The target was a bacterial thioredoxin-dependent peroxiredoxin.

Target sequence: MKAPDFTLTDQNGKEHSLSSYAGSWLLLYFYPKDNTPGCTKEACAFRDMWIEYKKRGINVVGISKDSIQSHKKFAEGYKLPFTLLSDPSGETIMAFSAWGDKKFMGKLITGILRKSYLINTNGDIVKEYPHVTPDTHAEEILRDFDAMQ

Starting minibinder sequence: GPEKLEVEPEELKEALEDVKYAIKHEDDISEEFRELYEELVEYVEEGGGELNFSDPEVREVFLRFRDHYKKWFLGQ

Predicted complex (target, then binder):
């Protein structure tokens, strides 16, 4: 299935689209909010495995509704070597179905979901991760990628 | 549904940890949200790790905290 298109700006003011990654593998992950324990754990896990992602030719890109300025502080504070994209309108989040119903402190609400998508060199989603566990997800993806080879 | 509050203890703990972290490392928390957090932490401590929703004051603080946390954490 073809990944939805997008055009978003990273923490350094650079614009990215799905076509920016054509010819490369892409791990696109959605997360709720910069500088919270779960989201920090997830980002740091990708950082800690960065060499293994580079060896396999997999680009890592995170998306949240946070501002460019928040992303820059987050990336610098934790020395994140990968791209964080700002989607303040939530348009890309919704296009990837990373916006949906969740239980939230005794109530069913609608909000951003912690989901990931592995996208091949042709822009096709080859694996969806609808329920991410922050501290083990980066390793999970590498195992899955290797099993596909 | 109506005013039924079924809150998982781990979910509440995670939300309190998120806000605690933000207060210590980030200044983008409104004074009202911070005050609600502090009040809720006191009620949780008094309740042995859980909230007493039979107390209308506890229930009111929780509902206001939940609204602030939702907007802040989920970008709404």
């Amino acid at each position: 299935m073809k990944a939805p298109d997008f055009t978003l700006t990273d923490q350094n003011g650079k614009e990215h689209s799905l076509s920016s990654y054509a010819g490369s593998w892409l791990l696109l992950y959605f997360y709720p909010k910069d500088n919270t324990p779960g989201c920090t754990k997830e980002a740091c896990a990708f950082r800690d495995m960065w060499i293994e992602y580079k060896k396999r030719g997999i680009n890592v890109v995170g998306i949240s509704k946070d501002s460019i300025q928040s992303h820059k502080k987050f990336a610098e504070g934790y020395k994140l070597p990968f791209t964080l994209l700002s989607d303040p309108s939530g348009e890309t989040i919704m296009a990837f179905s990373a916006w949906g119903d969740k239980k939230f402190m005794g109530k069913l609400i609608t909000g951003i979901l912690r989901k990931s998508y592995l996208i091949n060199t042709n822009g096709d989603i080859v694996k969806e991760y609808p329920h991410v566990t922050p501290d083990t997800h980066a390793e999970e993806i590498l195992r899955d990628f290797d099993a596909m080879q | 549904g109506p005013e039924k509050l079924e809150v998982e203890p781990e979910e509440l703990k995670e939300a309190l940890e998120d806000v605690k972290y933000a207060i210590k490392h980030e200044d983008d928390i409104s004074e009202e949200f911070r005050e609600l957090y502090e009040e809720l932490v006191e009620y949780v401590e008094e309740g042995g790790g859980e909230l007493n929703f039979s107390d209308p004051e506890v229930r009111e603080v929780f509902l206001r905290f939940r609204d602030h946390y939702k907007k802040w954490f989920l970008g709404q």

All structures and binding effects described here were predicted by computation, and none was measured experimentally.

In the first step, the F62H and K70R replacements reduced predicted affinity. In the starting binder's third helix, Phe62 had rested against target Met105, and Lys70 against target Phe104 and Ile109. More polar groups may have suited these hydrophobic partners poorly, but the variant could not be placed reliably. The starting design remained the incumbent.

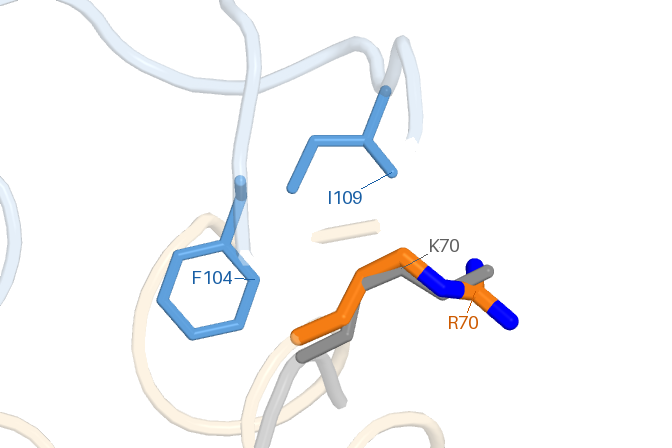
K70R beside target Phe104 and Ile109, with the old side chain gray, the new one orange and target residues blue. Throughout, dashed lines are the polar contacts of just the one model drawn; some don't hold up in repeat predictions, and the text doesn't count them.

In terms of predicted binding, E11L with A15F made the binder far inferior to the incumbent. Both original first-helix residues had touched target Met105, and Glu11 had also hydrogen-bonded to its backbone. Leucine cannot form that side-chain bond and phenylalanine may have crowded the site, although no dependable pose confirmed either explanation.

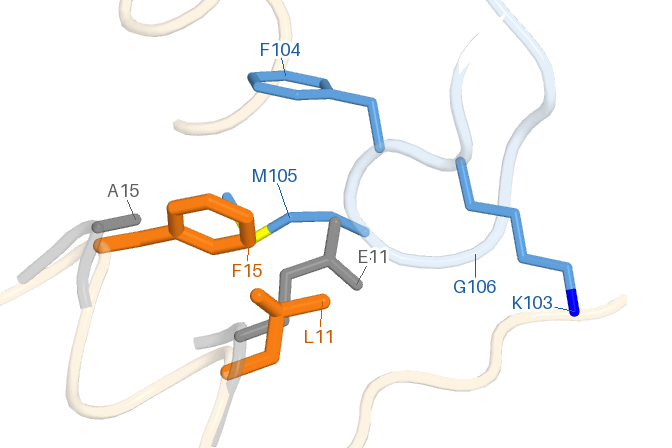
E11L and A15F, overlaid on the earlier pose, near target Phe104 and Met105.

Under the E26R and F62Y variant, the modelled interaction was strongly disfavoured. Binder loop residue Glu26 had lacked a steady partner, while tyrosine added a hydroxyl to the ring that had met target Met105. The binding geometry became uncertain, and neither replacement could be singled out.

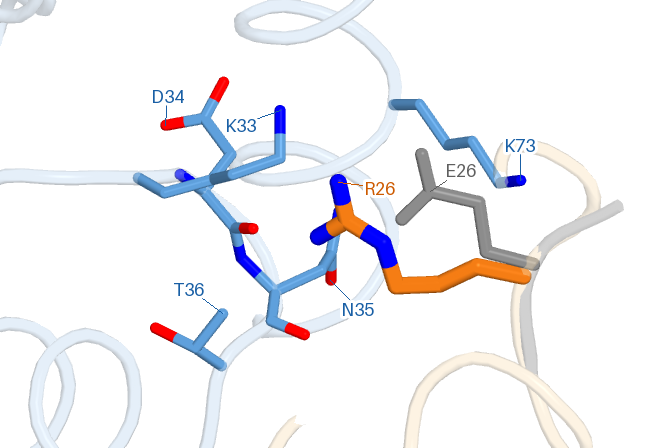
E26R, overlaid on the earlier pose, near target Asp34, Asn35 and Lys73.

The computed reading of E6R with W72D was a probable large loss in affinity. Binder Glu6 had only grazed the target, whereas Trp72 had lain against target Lys33 and Thr36. No reliable complex emerged, but a small, charged aspartate presumably could not replace the broad indole surface.

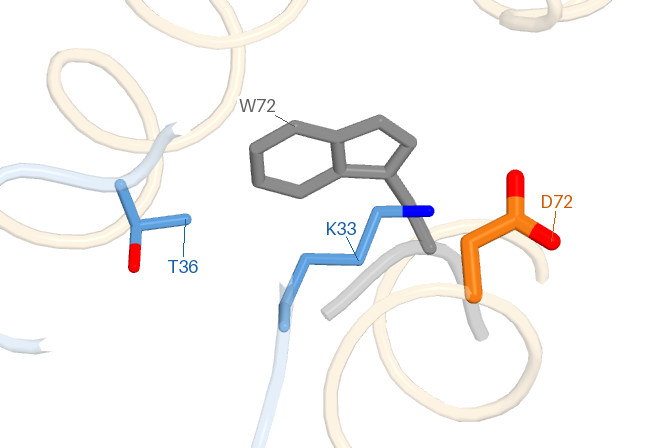
W72D beside target Lys33 and Thr36.

On the next prediction, E6R with E11F made binding much weaker. The variant had no well-defined placement. An aromatic ring at binder position 11 might seem suited to target Phe104, but it could not supply the glutamate's hydrogen bond to the target backbone.

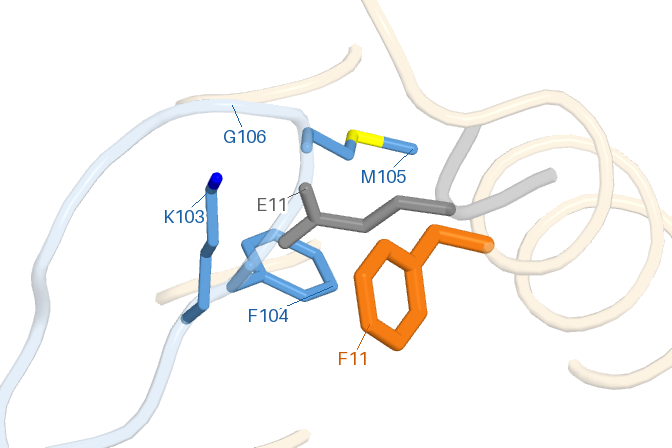
E11F near target Phe104 and Met105.

As far as modelled binding went, E11V with A15K was highly detrimental. Valine removed the same hydrogen-bonding group, and lysine put a long, charged chain where alanine had met target Met105. The pose was again unresolved. Repeated losses suggested that binder Glu11 mattered, though it was never replaced alone.

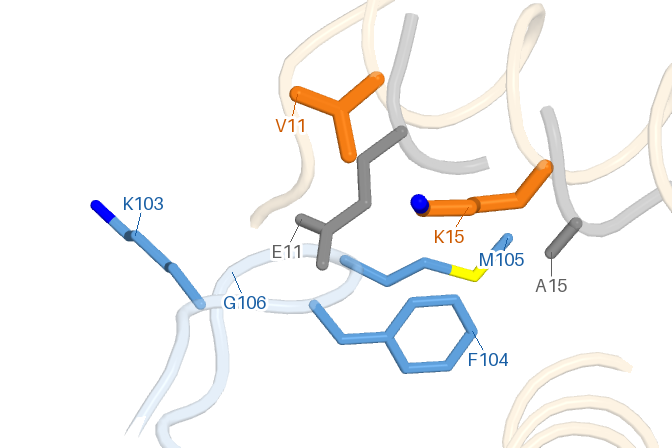
E11V and A15K near target Phe104 and Met105.

The Y21K and F62Y replacements sharply reduced predicted affinity. Tyr21, in the binder's first helix, had contacted target Asn35 and Pro37 and hydrogen-bonded to target Tyr78. Without a trustworthy pose, its removal could not be distinguished from the effect of adding a hydroxyl near target Met105.

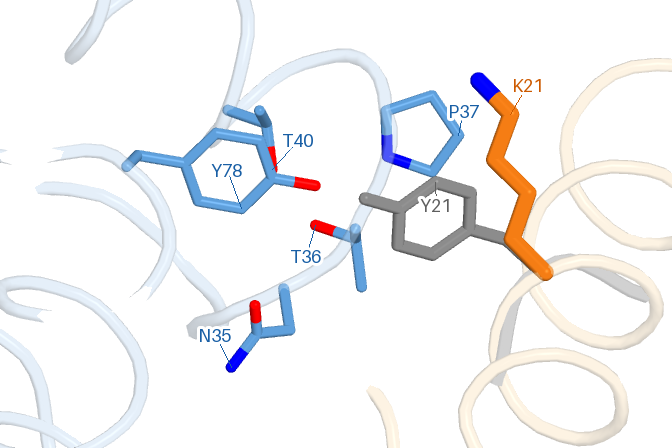
Y21K, overlaid on the earlier pose, near target Asn35, Pro37 and Tyr78.

In terms of expected binding, K70V with F73Y made the binder superior to the incumbent. Val70 kept the contacts with target Phe104 and Ile109 without carrying a charge. Tyr73 preserved ring packing against target Pro32, Lys33 and Thr36 and added a hydrogen bond to target Arg114. Elsewhere, binder Asp67 gained a salt bridge to target Lys107, and binder Leu74 a backbone hydrogen bond to target Ile112. Either replacement could have helped, and both were carried forward.

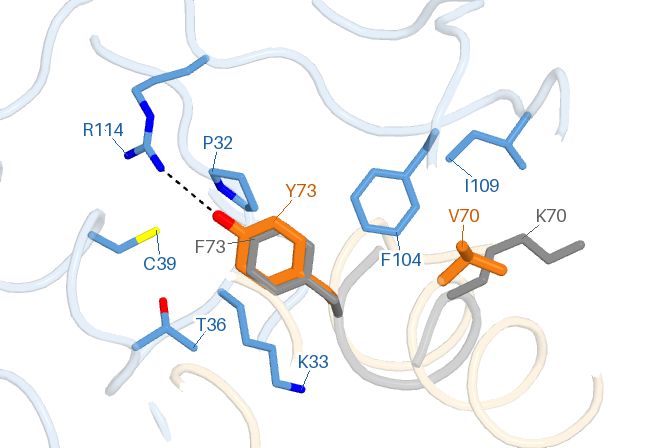
F73Y and K70V with target Pro32, Lys33, Thr36, Phe104, Ile109 and Arg114.

Under the Y69R and W72L variant, interaction was predicted to be disfavoured. In the third helix, Arg69 still touched target Phe104, but Leu72 reached only target Lys33, where tryptophan had also covered Thr36. The smaller surface may have contributed to the decline.

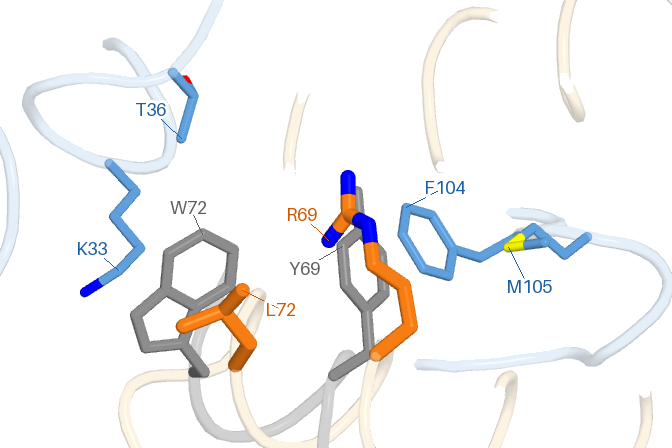
W72L and Y69R with target Lys33, Thr36, Phe104 and Met105.

For K4D with L74Y, the prediction read as a probable gain in affinity. Binder loop position 4 had no stable target contact before or after. Tyr74 retained leucine's contacts with target Lys102, Ile109 and the Ile112 backbone, adding a hydrogen bond to Lys102 and packing against Phe104. The larger, polar-tipped ring was thus the likelier cause, and the double variant became the incumbent.

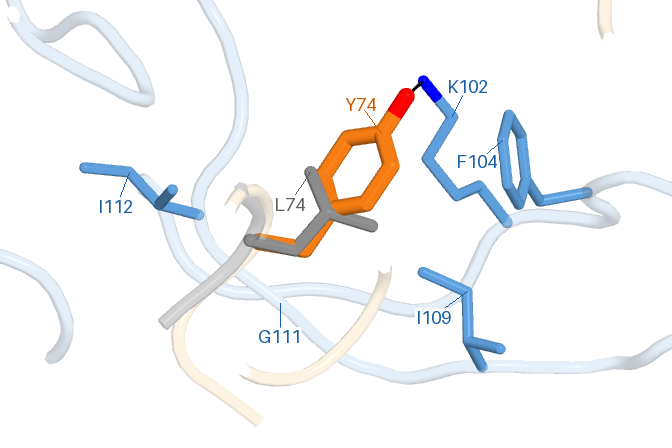
L74Y among target Lys102, Phe104, Ile109 and Ile112.

As predicted, H25V with V41A left binding about the same. Val25, in the first helix, kept histidine's backbone hydrogen bond to target Lys73 and newly touched target Asn35, while second-helix position 41 stayed out of contact. A lost salt bridge between binder Asp28 and target Lys33 may have offset the added packing. The pair was not retained.

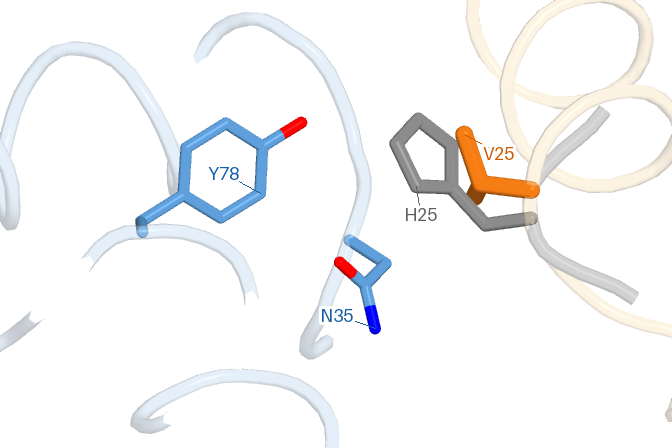
H25V near target Asn35 and Tyr78.

As far as computed binding went, Y73L with Q76L was severely detrimental. Leu73 still met target Pro32 and Lys33 but lost Thr36 and the Arg114 hydrogen bond. Terminal Leu76 settled against target Trp99, which glutamine had only brushed, but this apparently did not compensate.

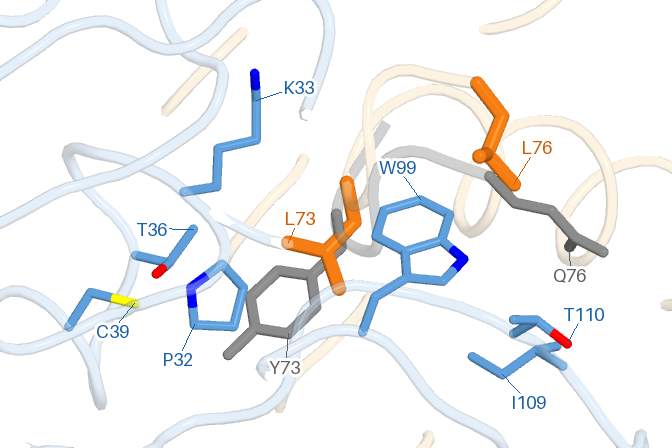
Y73L and Q76L with target Pro32, Lys33, Thr36 and Trp99.

The F62L and R66Y replacements were roughly neutral for predicted affinity. Leu62 lost contact with target Met105. Tyr66 gave up arginine's hydrogen bond to the Met105 backbone, but spread across target Phe104 as well as Met105 and Lys107. Binder Glu6 gained a backbone hydrogen bond to Met105, so gains and losses may have balanced. The incumbent was kept.

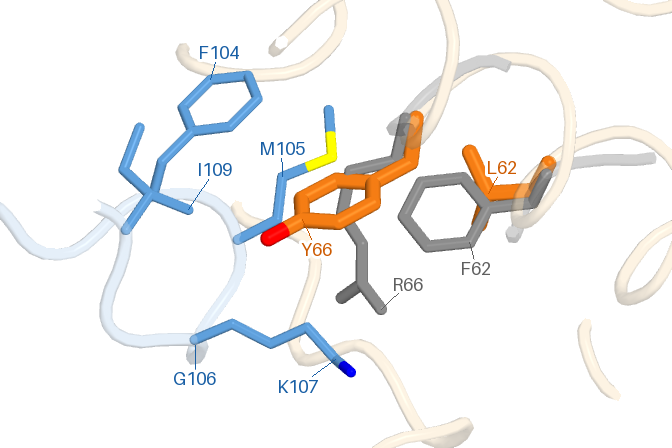
R66Y and F62L near target Phe104, Met105 and Lys107.

In terms of modelled binding, F62W with Y73Q left the binder far inferior to the incumbent. Glutamine removed the ring that had covered target Pro32, Lys33 and Thr36, and tryptophan added bulk at the Met105 contact. Either could have been disruptive, but the new contacts could not be established.

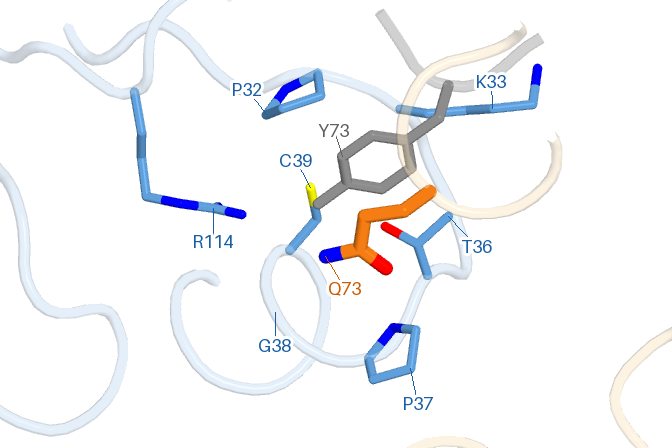
Y73Q near target Pro32, Lys33, Thr36 and Arg114.

Under the L12D and Y21F variant, the computed interaction was disfavoured. Asp12, in the first helix, scarcely reached target Met105, against which leucine had packed. Phe21 lost the hydrogen bond to target Tyr78, although it gained contact with target Thr40. Exchanging a hydrophobic partner of the methionine for a carboxylate was a plausible cost.

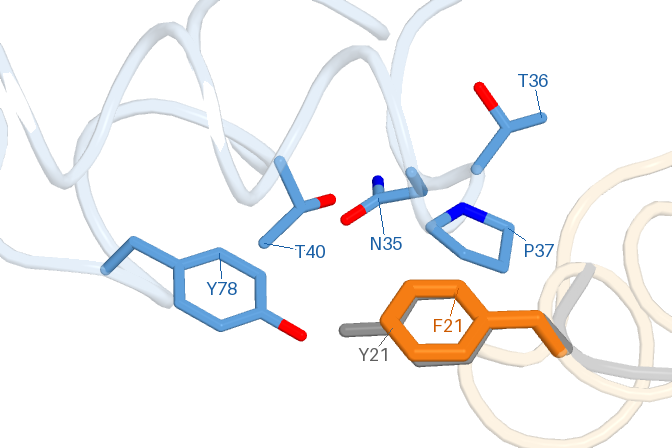
Y21F near target Asn35, Pro37, Thr40 and Tyr78.

The reading for Y21V with H25V was a probable gain in predicted affinity. Val21 kept only the contact with target Pro37, giving up the Tyr78 hydrogen bond, while Val25 added packing against target Asn35. Binder Glu26 gained a hydrogen bond to target Ser70, though it and binder Asp28 each came near a target aspartate. These mixed changes did not clearly explain the gain, especially as H25V had appeared in a neutral pair. Both valines entered the incumbent.

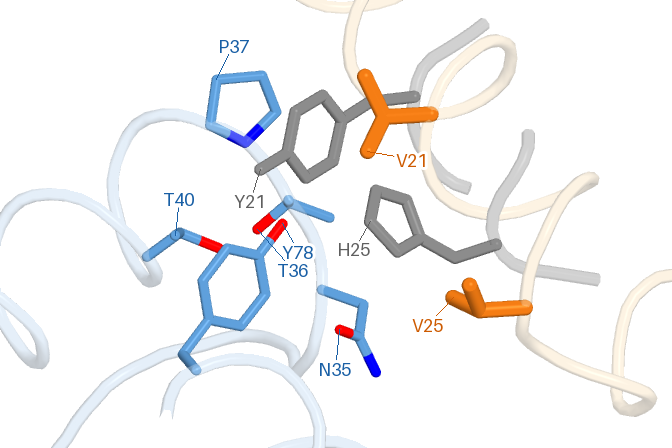
Y21V and H25V near target Asn35, Pro37 and Tyr78.

On the prediction for Y73F with Y74V, binding became much weaker. Phe73 kept its packing but lost the hydrogen bond to target Arg114. Val74 touched target Ile109 and Gly111, losing Lys102, Phe104 and the backbone bond to Ile112. The result supported a role for the paired tyrosines without separating their contributions.

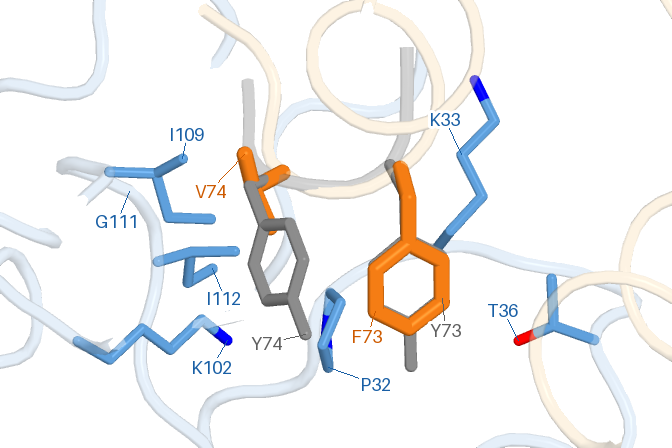
Y74V and Y73F with target Pro32, Lys33, Thr36, Lys102, Ile109 and Ile112.

The best design carried K4D, Y21V, H25V, K70V, F73Y and L74Y, and was predicted to bind far better than the start, with a confidently modelled interface.

Final sequence: GPEDLEVEPEELKEALEDVKVAIKVEDDISEEFRELYEELVEYVEEGGGELNFSDPEVREVFLRFRDHYVKWYYGQ

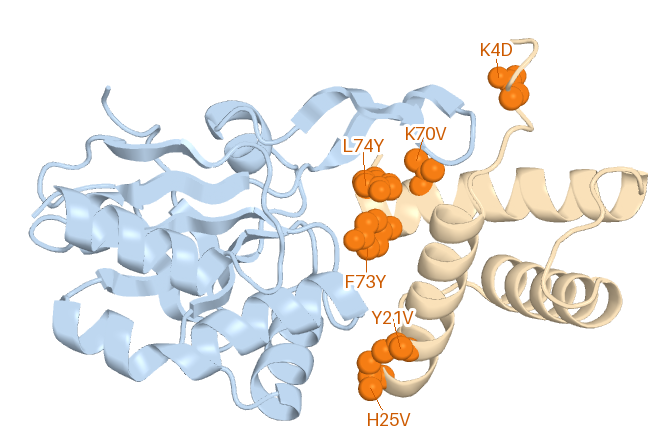
The final complex, with the target pale blue, the binder pale orange and side chains differing from the start as orange spheres.

Overall, the predictions favoured tyrosines at binder positions 73 and 74, combining ring packing with hydrogen bonds to target Arg114 and Lys102, respectively. Beside them, they favoured a broad Trp72 against target Lys33 and Thr36, and a nonpolar Val70 against target Phe104 and Ile109. Target Phe104 and Met105 were best served by largely hydrophobic binder residues, including Leu12, Phe62 and Tyr69, with Glu11 and Arg66 bonding to the Met105 backbone. Compact valines at binder positions 21 and 25 were favoured together near target Pro37 and Asn35.

Because replacements came in pairs, individual penalties remained inferences. Within that limit, the predictions argued against removing binder Glu11, shrinking the aromatics at 72 to 74, placing a charge at 12 or 69, enlarging Ala15, or making position 62 bulkier or more polar.